The binder covered a patch of an acyl carrier protein from Microbacteriaceae where a short loop ran between helices. The surface mixed acidic side chains with small nonpolar ones and exposed backbone, and had an arginine and a lysine at one edge. The binder was a nanobody of 115 residues, numbered here sequentially along its chain.

Target sequence: MSESITSESAAAVSESPVALWLIDRIRFYDQVDAETITLDAPLTDLGLDSIYVLTLCGDIEDTYGLAIDPTFFADYATLGELADGLSARIDGK

Starting nanobody: QVQLQESGGGLVQAGGSLRLSCAASGSIGDIYYATWYRQAPGKQREWVATMSSRGSTDYASSVEGRFTLSRDNAKNTVYLQMNSLKPEDTAVYYCNLYTRDAAYWGQGTQVTVSS

The two are predicted to dock like this:
């Protein structure tokens, strides 16, 4: 069943399919312990160096059809905030 | 040290068109992502559009249908075609390019759209 995501609640967006997808991708990259991959984790703690940021950009393009470049990530402090921002870009497409 | 130079800005009447260019001062290799931002006086910088080397493009809702990104591979130059310009498009426009190994930023070009 598809999950509805509202644009008005950070808590509702933090459980979105995009958030779950991001957690899965970062776990797959295997650069940090799985226990550290939470929505309140700082992006700087997630093993997303310049190589894995580009890898994630490519995975976003493959999955969602979006052109997301690395400058996008600089606007967000945590994984949950990133998920919210990416969801907004997906919804606007 | 390589720097980007934006060009093609200027003063134009509402409804008009401009084409911005983004070119490096030297060789930078293959461009993976090209992004345009803009910043109007007193506002935060706003994302405008991004193009990937895979051919995907995305635009802010405020410009979709009016602005088009393109690239000339022979010149390694990125363009922003801006049609149906409105006074609210008035801003300094900045280019950012990502290659495999580096990011490059321009100093901006002024676009002014008069009513």
């Amino acid at each position: 069943m598809s999950e509805s995501i509202t644009s008005e609640s950070a808590a509702a967006v933090s459980e979105s399919p995009v958030a779950l997808w991001l957690i899965d991708r970062i776990r797959f990259y295997d650069q940090v312990d799985a226990e550290t991959i939470t929505l309140d984790a700082p992006l700087t703690d997630l093993g997303l160096d310049s190589i894995y940021v580009l890898t994630l950009c490519g995975d976003i393009e493959d999955t969602y059809g979006l052109a997301i470049d690395p400058t996008f990530f600089a606007d967000y402090a945590t994984l949950g905030e990133l998920a919210d921002g990416l969801s907004a870009r997906i919804d606007g497409k | 040290q390589v720097q980007l130079q934006e060009s093609g800005g200027g003063l134009v009447q509402a409804g008009g068109s401009l084409r911005l260019s983004c070119a490096a001062s030297g060789s930078i290799g293959d461009i993976y992502y090209a992004t345009w931002y803009r910043q109007a006086p007193g506002k935060q910088r706003e994302w405008v559009a991004t193009m990937s080397s895979r051919g995907s493009t995305d635009y802010a809702s405020s410009v979709e249908g009016r602005f088009t990104l393109s690239r000339d591979n022979a010149k390694n130059t990125v363009y922003l075609q801006m049609n149906s310009l409105k006074p609210e498009d008035t801003a300094v426009y900045y280019c950012n390019l990502y290659t495999r190994d580096a990011a490059y930023w321009g100093q901006g070009t002024q676009v002014t759209v008069s009513s």

All structures were computed, and every change in binding reflects how a predictive model rated the interface, with nothing measured. Each mutant was built on, and compared with, the current lead, initially the starting nanobody.

R54K in CDR2, with Y98L in CDR3, gave a far lower predicted affinity and no reliable pose. The binder's R54 had formed salt bridges with target E61 and D62 and a hydrogen bond to the backbone of G58, while its Y98 had rested on target P70 and T71. Lysine keeps the charge but has fewer hydrogen-bond donors, and leucine lacks the flat ring. Either loss could have mattered.

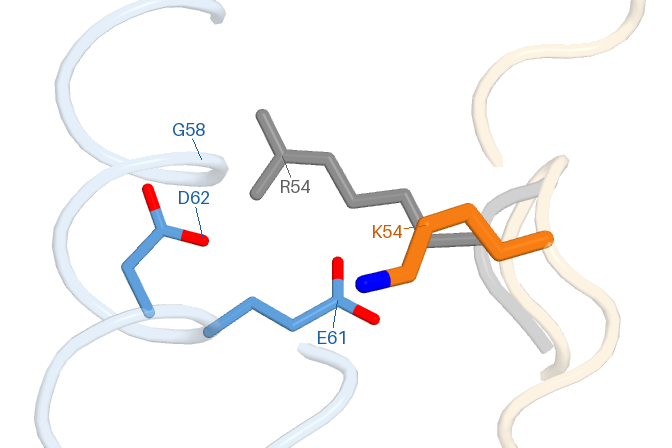
R54K beside target G58, E61 and D62, with the old side chain gray, the new one orange and target residues blue. Here and below, any dashes link polar atoms that lie close in one sampled model; the text follows the consensus of the predictions, so the two can differ.

Y33D, in CDR1, was predicted to be strongly deleterious. The tyrosine had lain across target L54, C57, I68, D69 and P70, and without it the model could not place the binder with confidence. Aspartate probably left this largely nonpolar patch uncovered while bringing a negative charge close to D69.

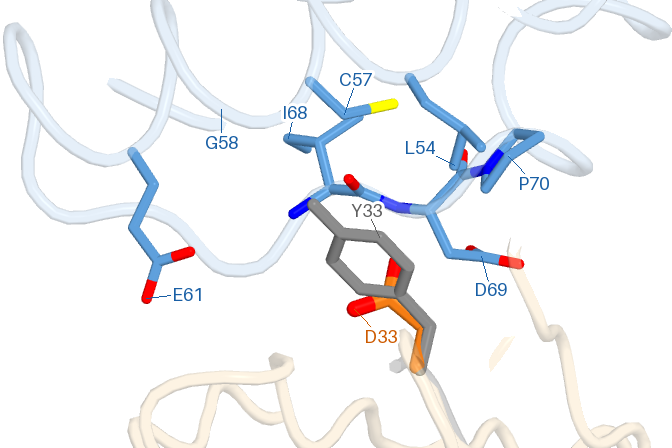
Y33D among target L54, C57, I68, D69 and P70.

The mutant combining M51Y and T57I in CDR2 with N96H in CDR3 ranked better and became the current lead. H96 donated or accepted a hydrogen bond at target D69, which the asparagine had only grazed. Binder Y51, like the methionine, just brushed target A67, and I57 made no lasting contact. Nearby, binder S52 gained packing on A67 and S56 a backbone hydrogen bond to target E61, although Y33 lost target L54 and C57, and Y37 its hydrogen bond to target T71. No single substitution could be credited.

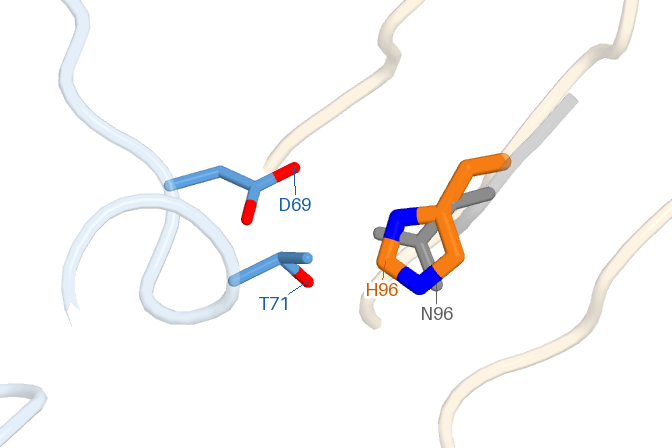
N96H near target D69 and T71.

Predicted affinity fell sharply with Y33L, Y51V and Y98F, and the binding mode became uncertain. Binder Y33 had covered target I68, D69 and P70, and Y98 had touched target L54 and P70, whereas Y51 was peripheral. Shrinking both contact residues plausibly loosened the fit around the proline.

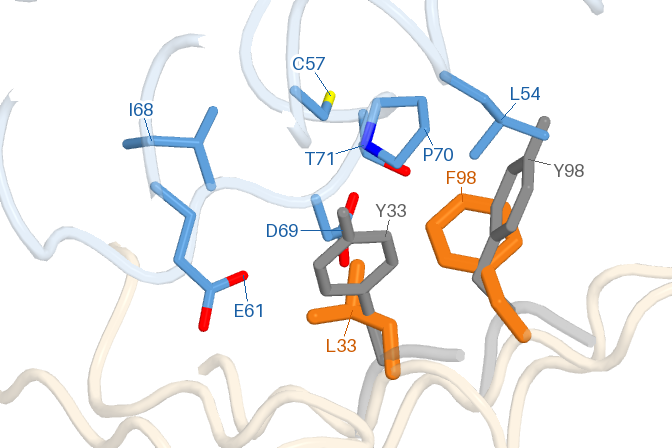
Y33L and Y98F with target L54, I68, D69 and P70.

D58E, in CDR2, ranked far worse. The aspartate had packed against target L66 and hydrogen-bonded to the backbone of A67. Glutamate kept the L66 contact and reached target R89 for a salt bridge, but the backbone bond disappeared, as did the packing of binder S52 on A67. One extra methylene apparently spoiled a close fit to the loop, and the new ion pair did not compensate.

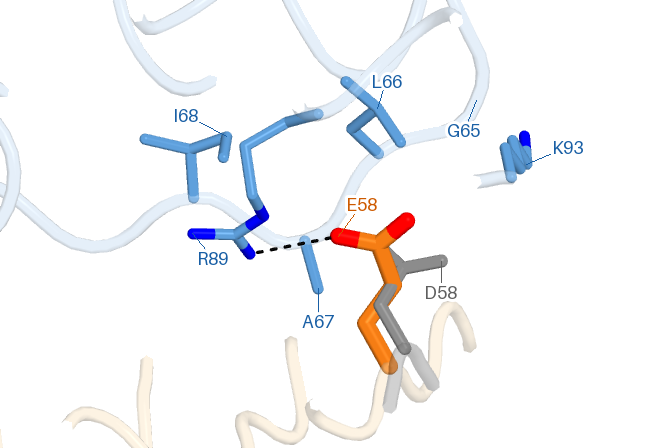
D58E beside target L66, A67 and R89.

Together, T35I, T50A and R54I were predicted to be highly deleterious, leaving no trustworthy pose. Binder T35 had hydrogen-bonded to target D69, T50 had touched A67, and R54 had engaged target G58 and E61 and paired with D62. The nonpolar replacements could supply neither side-chain hydrogen bonds nor charge, a likely handicap against these carboxylates.

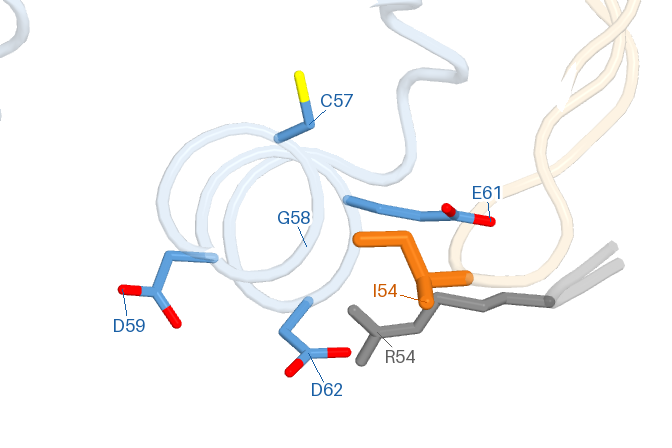
R54I facing target G58, E61 and D62.

Y33L on its own gave a much lower predicted affinity, again without a settled pose. It was therefore sufficient to explain the earlier triple mutant that contained it. Hydrophobicity alone seemed inadequate here, perhaps because branched leucine cannot spread over target I68, D69 and P70 as a tyrosine ring does.

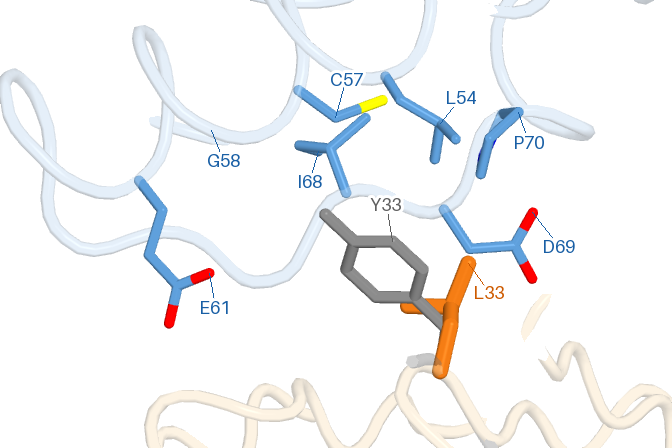
Y33L against target I68, D69 and P70.

The CDR2 pair S52D and S56D ranked far below the current lead and could not be docked convincingly. Both serines had hydrogen-bonded to target E61 and packed against A67. Exchanging their hydroxyls for carboxylates presumably turned attraction to that glutamate into repulsion.

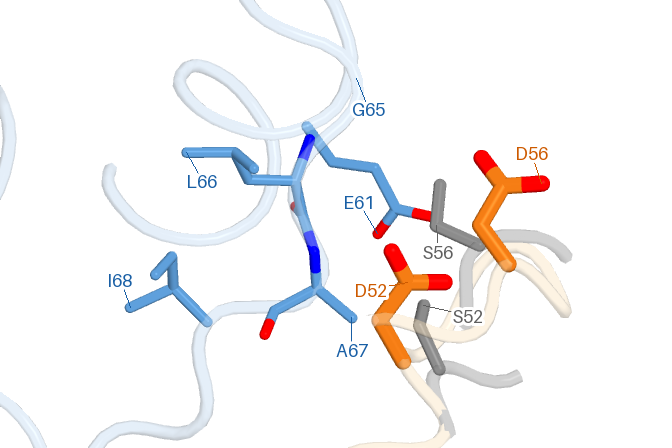
S52D and S56D around target E61 and A67.

With Y33F, T35H and D58W, predicted affinity was far lower and the pose unresolved. The binder lost the hydroxyl of Y33, the small T35 that had bonded to target D69, and the carboxylate that had held the backbone of target A67. The two bulkier replacements may have crowded the loop, so whether phenylalanine alone would serve remained unknown.

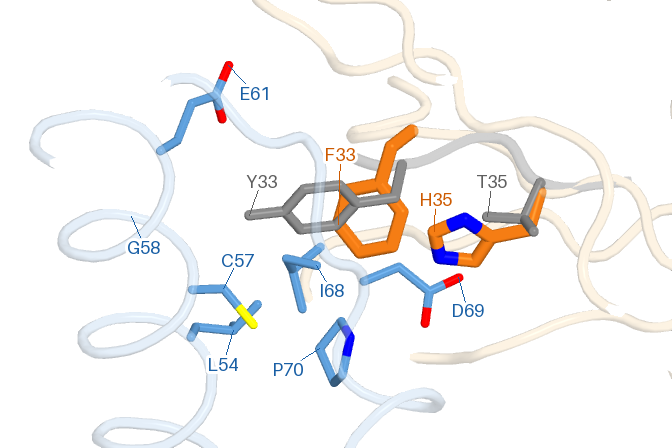
Y33F and T35H near target I68, D69 and P70.

Y98W was predicted to be beneficial and was carried forward. Where tyrosine had touched target L54 and P70, tryptophan lay along D69, P70 and T71 and hydrogen-bonded to T71. Binder H96 also gained packing on T71. The indole, with a broad face and an NH donor, appeared well suited to a proline flanked by polar residues.

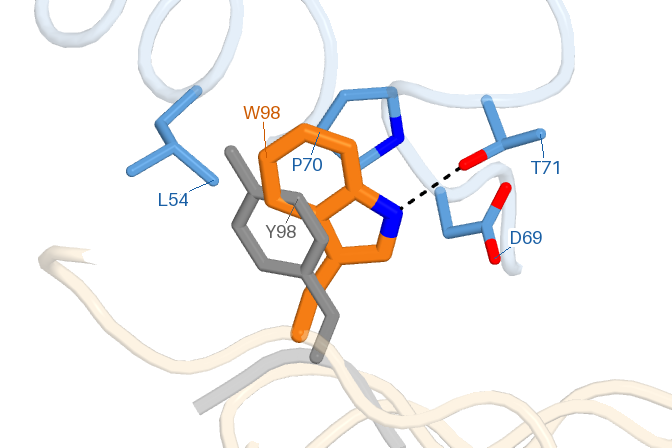
Y98W with target L54, D69, P70 and T71.

The mutant bearing Y33L and S52R ranked much worse, with no dependable pose. It gave up the tyrosine's contacts with target C57, I68, D69 and P70, and the serine's hydrogen bond to E61. Arginine might complement that glutamate or be too large for the space, but its effect was obscured by Y33L, already damaging alone.

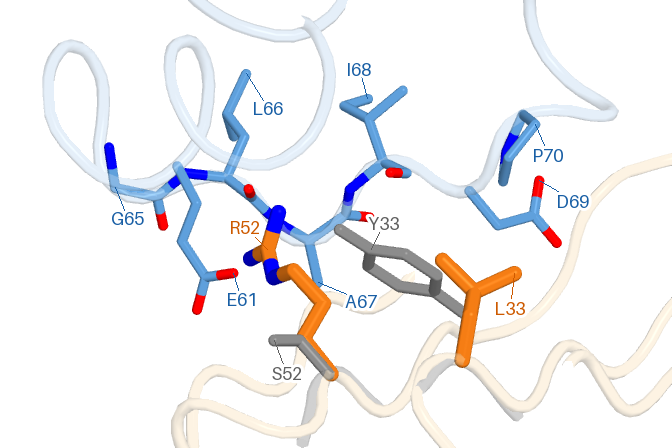
Y33L and S52R with target E61, A67, I68, D69 and P70.

H96N with W98I lowered predicted affinity greatly and left the complex poorly defined. Both original side chains had packed against target T71 and hydrogen-bonded to it. Isoleucine could reproduce neither the indole's bond nor its broad cover of target D69 and P70.

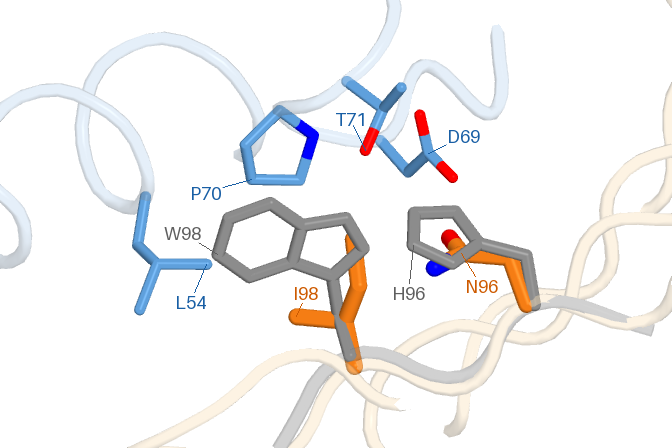
H96N and W98I beside target D69, P70 and T71.

H96N alone was predicted to be neutral, and the current lead was retained. Asparagine preserved the hydrogen bond to target T71, and binder framework residues Y37 and W105 took up packing on that threonine. Histidine was thus dispensable in this background, which pointed to W98I as the main cause of the preceding loss.

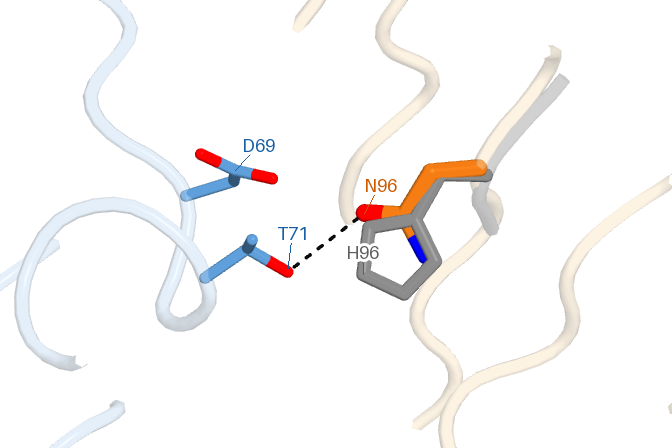
H96N near target D69 and T71.

Y32L in CDR1, combined with H96N, gave a higher predicted affinity, and this mutant became the current lead. Binder Y32 had made no persistent contact, whereas leucine packed against target L54. The contacts around target T71 matched those with H96N alone. Since that substitution had been neutral, the gain was best attributed to Y32L, probably through the new nonpolar contact.

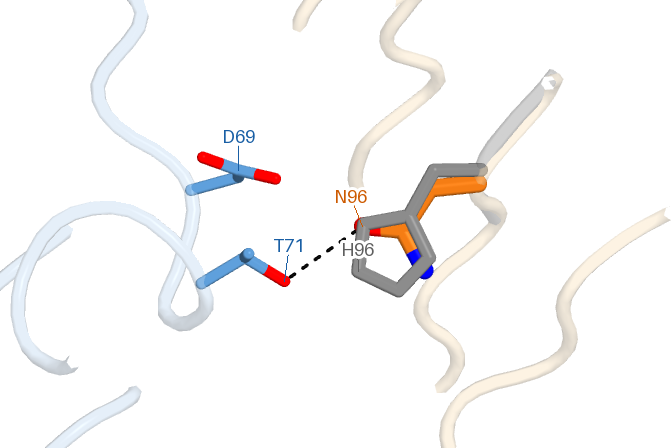
H96N with target D69 and T71.

L32K, Y33S and D58E were predicted to be severely deleterious as a set, and no credible pose emerged. Lysine put a charge where leucine had met target L54, and serine was too small to cover the patch from L54 to P70. Binder D58 had bonded to the target's A67 backbone and paired with K93, and lengthening it had already proved costly alone.

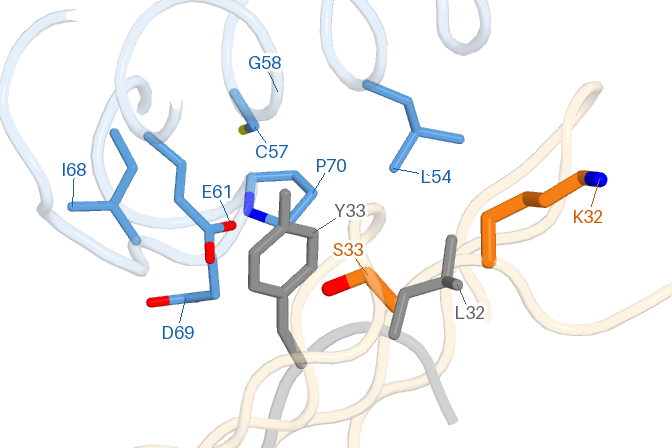
L32K and Y33S near target L54, C57, I68 and P70.

Y33M, S52I and D58Q together ranked far worse, with the binder's placement in doubt. Flexible methionine replaced the ring on the target's nonpolar patch, isoleucine could not keep the serine's bond to target E61, and neutral glutamine could not form a salt bridge with K93. Their separate effects could not be distinguished.

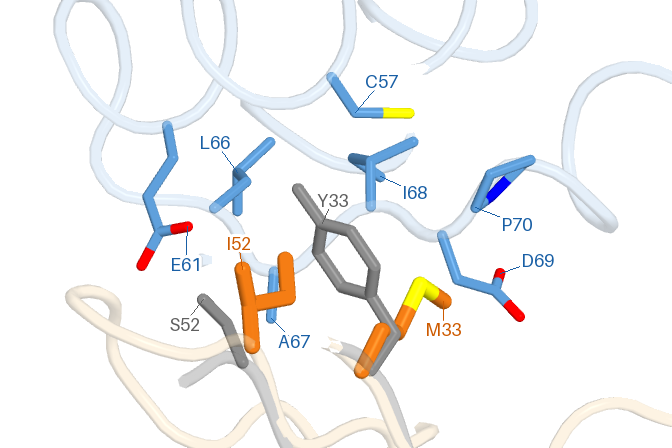
Y33M and S52I with target C57, E61, A67, I68 and P70.

The best design overall carried Y32L, M51Y, T57I and Y98W, with position 96 back at asparagine. It ranked far better than the start and had a confidently predicted interface.

Final nanobody: QVQLQESGGGLVQAGGSLRLSCAASGSIGDILYATWYRQAPGKQREWVATYSSRGSIDYASSVEGRFTLSRDNAKNTVYLQMNSLKPEDTAVYYCNLWTRDAAYWGQGTQVTVSS

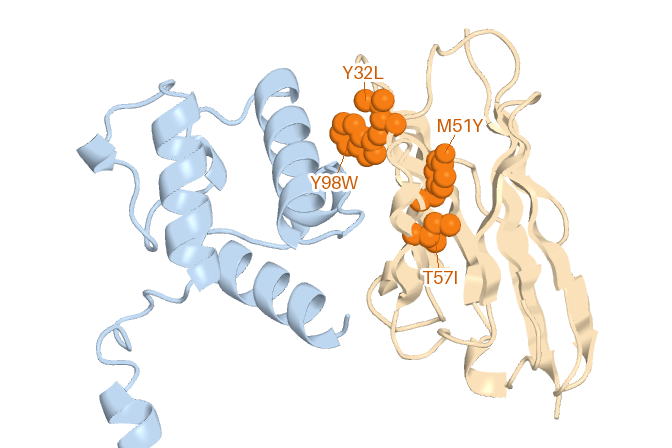
The final complex, with the target pale blue, the binder pale orange and side chains that differ from the start as orange spheres.

On this target, the predictions favored two aromatic anchors: binder Y33 over the patch from target L54 to P70, and W98 along target D69 to T71, with binder L32 extending the cover of L54. They also favored a short carboxylate at binder position 58, meeting the target's A67 backbone and K93, and accepted asparagine or histidine at 96. The best design kept hydrogen-bond donors opposite the target's acids, with T35 at D69, S52 and S56 at E61, and R54 at D62, although these were changed only in combinations. The predictions argued against giving up either aromatic ring, lengthening binder D58, or placing negative charge beside target E61 and D69.